Scientist: The target is an N-acetyltransferase domain-containing protein from Flavobacterium: MNVTPTIERVTIKDAAEISDLILNNASFYLRSHYSDAQWRVFKRYYSIETIQQKILKQQMFCAKLGNTIVGTIAIDHDYVVGFYTHVDYANKGIGSKLLRYIEKEAQEMGHSEIYLASSPVGVDFYLKFGWQIVEELAIEYLGVPFVETVMKKRLQSMD

The starting binder is a nanobody, numbered sequentially along its chain: QVQLQESGGGLVQPGGSLRLSCAASGSLFSIARVGWYRQAPGKQREQVATITPSGITDYADSVKGRFTISRDNAKNTVYLQMNSLKPEDTAVYYCNAIFYGASSGEIDSWGQGTQVTVSS

Predicted complex (target, then binder):
């Protein structure tokens, strides 16, 4: 009996389910941190059409339990992006499994250090997993500023 | 928020050298992935070399051993040293900077390009 998630490469067919997963997660955890203008930009950034383009450009993976996508994570070169879990599967270790998976993928690609940008609610999670803060930045998208925390992790110094 | 300006292109004989510069403005340069791309007439734009914020480089096979990408974050500049130039290196060279945001979007900025011509 397989009750643990499997991790696999996403395809374009998964875009709608991934968009829904991300938007539901963000609606639950992030929405209260955003203005209406910020929320509109966020939804555009994770629309089905945008996810389809990300699948073509990035190496995107999902965690599945049976036929259900329960989490996503992606990498493009040394940048980790699109890391979200299904709201109904919180606290089941899916996030840690995905993060370890992408760190191992990055090591196998030959990266000694990887980067991400974190929303305000994600910083403490990444700190627990050995990521370090590089810089907090205000970034403007479509005329709307977002505060994000750039973080990094060295992969070859696991002592 | 990154604006990029290339310089250093020109006409050079086969076997010669050129150094391209990509000067940047904006708050994201030190944390951006920066790359050089080129487009010859009638061809698609291709990646030539990239460099990460930590200095990790990647090169197209056609330029390995001849080209070197480097960055100077204090000067907000990325360089492409091009040695042993060949006629097939003739192209417009573009600088690109990318940053991936978590909650908002990606920034994907391009310069206007600089012409490199290698001919005898």

Where does it sit?

Colleague: Across target strands bearing D76, Y79, L137, I139, Y141 and E148, with the H77–D78 loop and helical Y45 and Y46 nearby. Every structure here is computed, and every effect on binding is a model's judgment, never a measurement.

Scientist: S104N with E106Q, in the binder's CDR3: good idea or bad idea?

Colleague: Neither, really. Predicted binding holds steady. N104 loses serine's hydrogen bonding to target E148 but adds contact with Y45, while Q106 gives up a salt bridge to target K57. Gains may offset losses. The starting design remains the current lead.

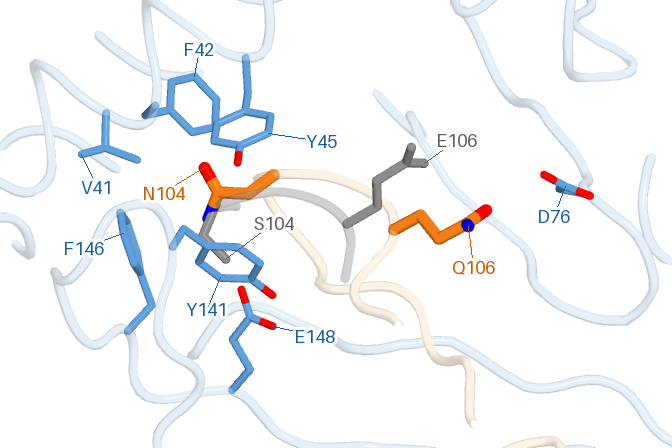
S104N and E106Q near target Y45, Y141 and E148, with old side chains gray, new ones orange and target residues blue. Each close-up shows one of several predicted models, with close polar atoms joined by dashes; some don't hold up in repeat predictions, and the text doesn't count them.

Scientist: Up, down or flat after I31L and R33I in CDR1?

Colleague: Up, by prediction. L31 keeps the backbone hydrogen bond to target Y79 and contact with V150, though it loses L137. Where arginine met only target H77, I33 also lies against Y79, plausibly suiting those rings better. Binder T52 and S54 gain hydrogen bonds to target D78. Either substitution could be responsible, and both enter the current lead.

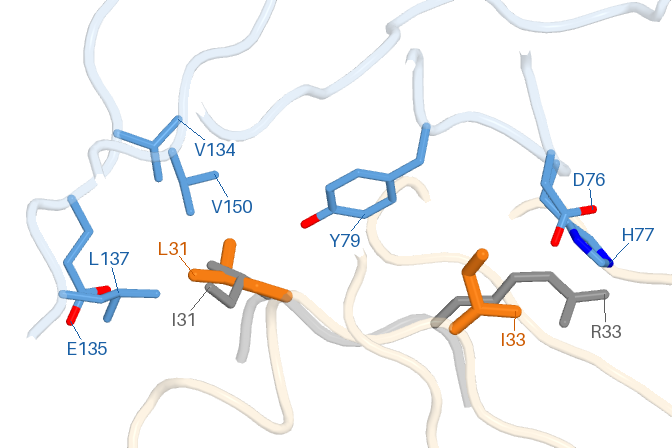
I31L and R33I near target H77, Y79 and V150.

Scientist: Do S27H and I33K, both in CDR1, weaken or strengthen binding?

Colleague: They weaken it, in the model. S27 only grazed the target, and histidine finds no stable partner. K33 loses isoleucine's contacts with target H77 and Y79, probably the greater cost. The lead stands.

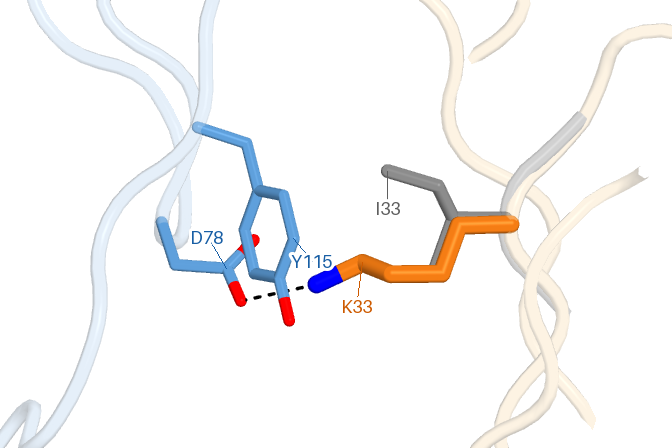
I33K near target D78 and Y115, with the old binder overlaid on the new pose.

Scientist: Is binding preserved, improved or reduced by I33S with CDR3's I107L?

Colleague: Reduced, as computed. Serine seems too small to cover target H77 and Y79. L107 only brushes target I139 and E140, where isoleucine rested against I139 and Y141. Both sites loosen, and neither substitution stays.

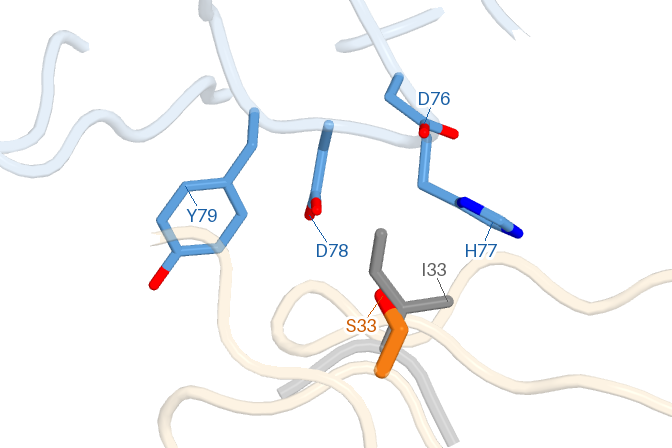
I33S near target H77, D78 and Y79.

Scientist: Would the binder do better or worse with Y100M in CDR3?

Colleague: Far worse, the prediction says. Tyrosine hydrogen-bonds to target D76 and nestles against Y79 and V81. Methionine has neither ring nor hydroxyl, and the model can no longer place the binder reliably. That suggests Y100 is an anchor, and it stays.

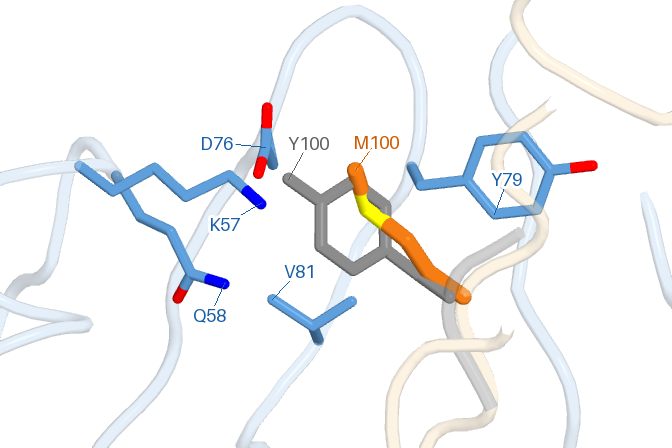
Y100M near target D76, Y79 and V81.

Scientist: T52E in CDR2, plus I107K: good idea or bad?

Colleague: Bad idea; predicted binding drops. Threonine hydrogen-bonded to target D78, whereas glutamate puts a negative charge beside that acid, likely repelling it. K107 reaches the backbone of target E140 and keeps Y141, but loses I139. The lead is unchanged.

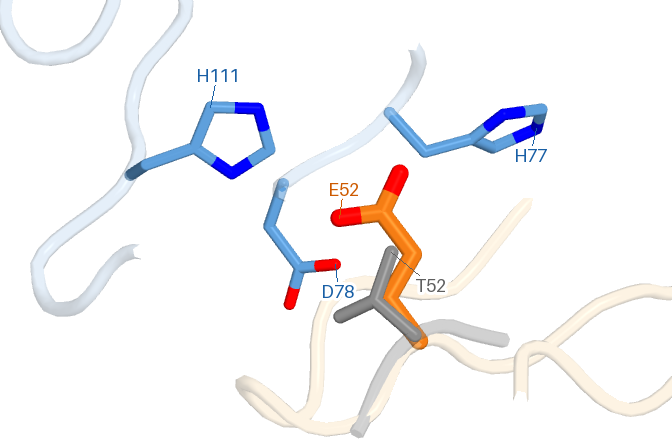
T52E near target H77 and D78.

Scientist: Which way does binding go after L31N and CDR2's S54N?

Colleague: Down, in the model. N31 keeps the backbone bond to target Y79 but trades nonpolar contact with V150 for a hydrogen bond to E135. N54 touches target Y115 and loses serine's bond to D78. The new contacts apparently don't repay the losses, so both are dropped.

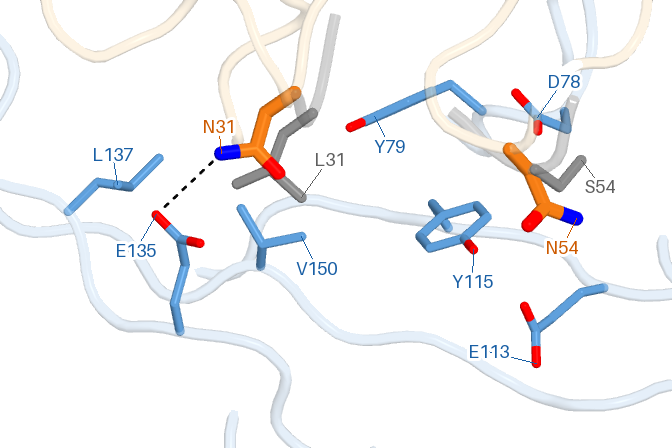
L31N and S54N near target D78, Y115, E135 and V150.

Scientist: Do F99V and Y100H in CDR3 strengthen or weaken it?

Colleague: They're predicted to weaken it greatly, leaving no trustworthy pose. F99 spanned target Y79, L137, I139 and V150, a lot for valine to cover. Histidine keeps a ring at 100 but may not reach target D76 as tyrosine does. The lead keeps both original residues.

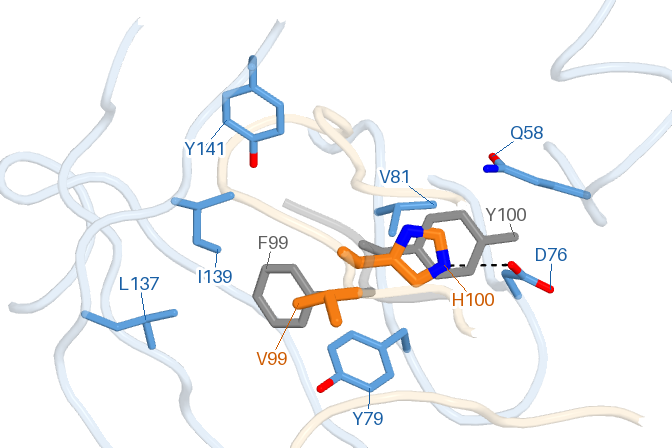
F99V and Y100H near target D76, Y79, L137 and I139.

Scientist: Is binding preserved, improved or reduced when Y100H comes with nearby A102L?

Colleague: Sharply reduced, by prediction, again without a dependable pose. A102 sat against target A117 and S118, its backbone bonded to Y46 and E148, so leucine may be too bulky. But replacing Y100 could explain everything. Neither substitution is kept.

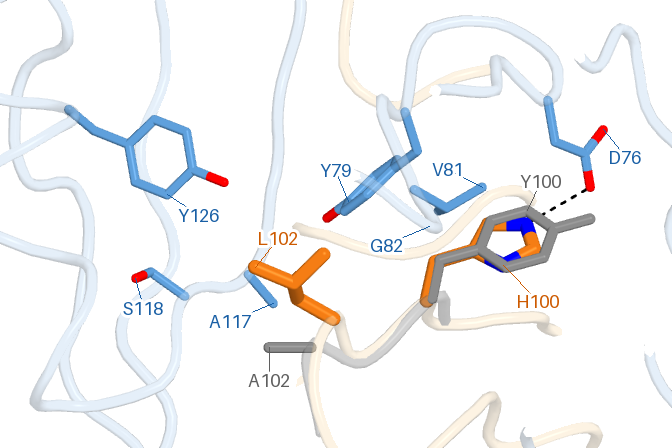
Y100H and A102L near target D76, Y79, A117 and S118.

Scientist: Better or worse with T52V and F99L?

Colleague: Worse, as modelled. Valine matches threonine's shape and still meets target H77 and D78, but has no hydroxyl for bonding to D78. L99 retains just a glancing contact with target I139 from phenylalanine's broad patch. Either loss could matter, and the lead stands.

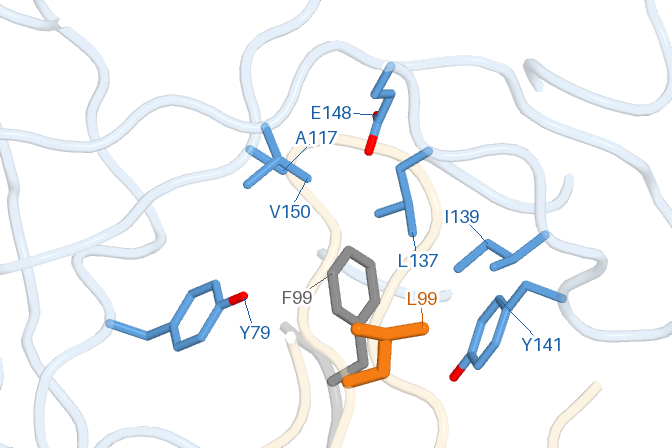
F99L near target Y79, L137, I139 and V150.

Scientist: Is L28T in CDR1 a good idea or a bad one?

Colleague: Bad; predicted binding falls steeply. Leucine touched target L137 and I139, while the shorter, more polar threonine reaches only L137. This greasy patch seems to prefer leucine, though the contacts hardly explain so large a fall. L28 stays.

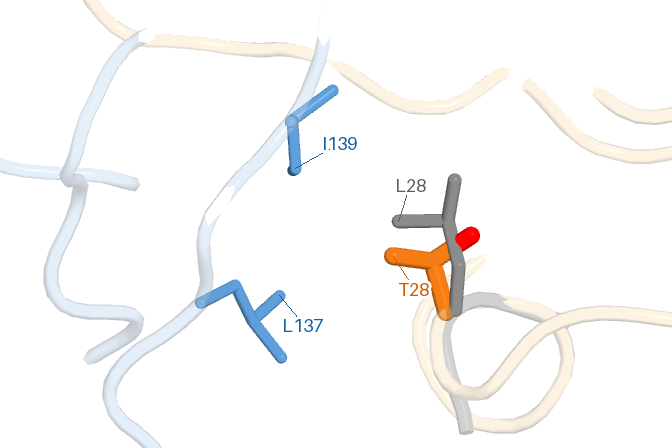
L28T beside target L137 and I139.

Scientist: Up, down or flat for F99M with G105L, also in CDR3?

Colleague: Far down, computationally, with no credible pose. Methionine removes the ring from the target's nonpolar patch. G105 only skimmed target Y45 and Y141, but leucine might crowd them or restrict the loop's bend. The effects can't be separated, and the mutant is set aside.

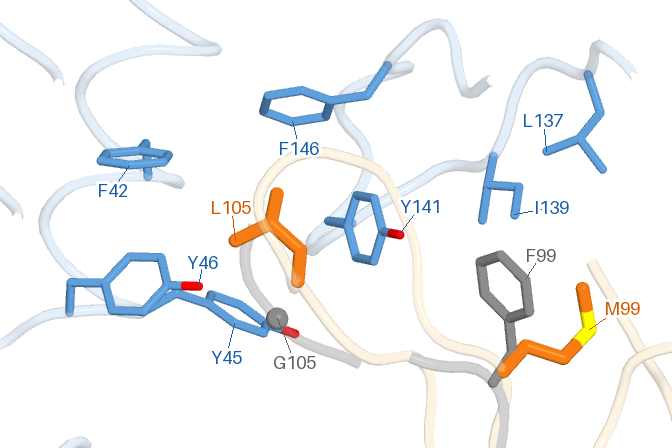
F99M and G105L near target Y45, L137, I139 and Y141.

Scientist: Do P53V in CDR2 and G101F in CDR3 weaken or strengthen binding?

Colleague: They strengthen it, the model predicts. V53 keeps proline's contacts with target Y79 and Y115 and adds a backbone hydrogen bond to D78, plausibly because valine has the amide hydrogen proline lacks. F101 lies against target I139 and E148, where glycine made only faint contacts. Binder F99 loses target Y79, L137 and I139, so the new ring may take over some of its role. The pair shares the credit, and this mutant becomes the current lead.

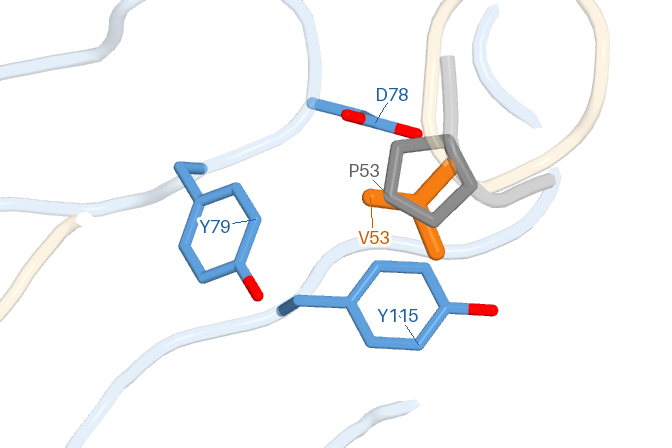
P53V near target D78, Y79 and Y115.

Scientist: Does I107N alone preserve, improve or reduce binding?

Colleague: It's predicted to preserve it. Isoleucine touched target Y141, and asparagine merely skims Y141 and I139, so that contact seems to matter little in this lead. With no gain, I107 stays.

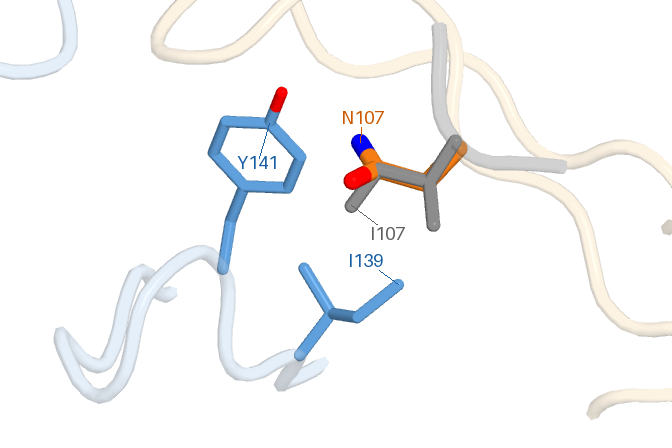
I107N near target I139 and Y141.

Scientist: And would it bind better or worse after S104T?

Colleague: Better, by prediction. Serine in this lead touched only target Y141; threonine also meets F146, perhaps through its extra methyl group. Binder E106 gains a salt bridge to target K54 and a hydrogen bond to Q58, which may contribute. T104 is kept.

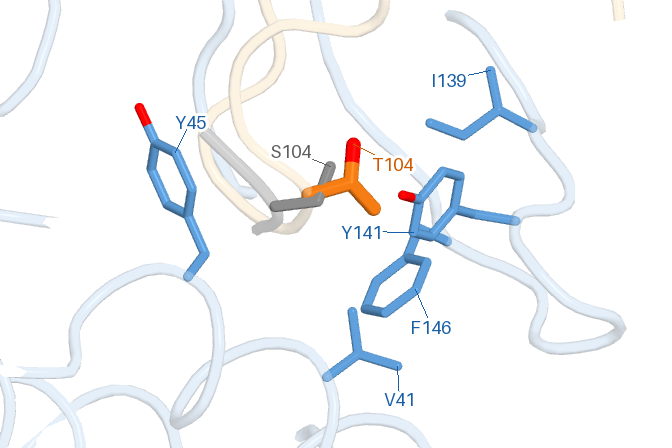
S104T near target Y141 and F146.

Scientist: So which design is best overall?

Colleague: The one carrying I31L, R33I, P53V, G101F and S104T, with a confident modelled interface and far better predicted binding than the start: QVQLQESGGGLVQPGGSLRLSCAASGSLFSLAIVGWYRQAPGKQREQVATITVSGITDYADSVKGRFTISRDNAKNTVYLQMNSLKPEDTAVYYCNAIFYFASTGEIDSWGQGTQVTVSS

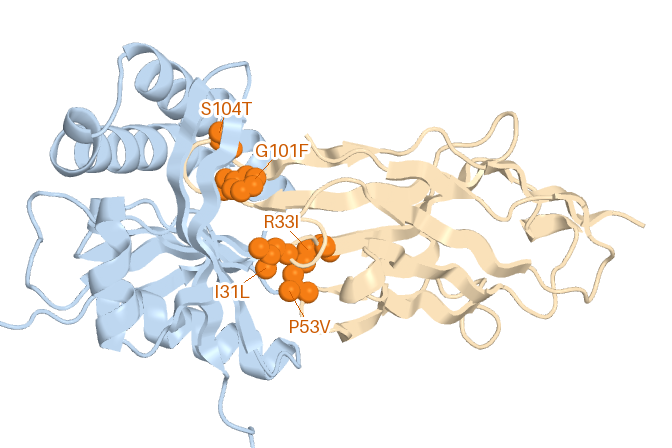
The final complex, target pale blue and binder pale orange, with side chains that differ from the start as orange spheres.

Scientist: What does this target want from a binder?

Colleague: The predictions favor tyrosine at binder position 100, against target D76, Y79 and V81, and leucine at 28, beside L137. They favor nonpolar side chains at 31, 33, 53 and 101, covering target V150, Y79, Y115 and I139, and small hydroxyl residues at 52 and 54 for target D78. In CDR3, alanine at 102 and serine at 103 hydrogen-bond to target E148, and threonine at 104 suits Y141 and F146. Position 107 looks tolerant of asparagine.

Avoid replacing Y100 or shortening L28. On weaker evidence from paired substitutions, avoid an acid beside target D78, charged or tiny residues at 33, bulk at 102 or 105, and giving up phenylalanine at 99.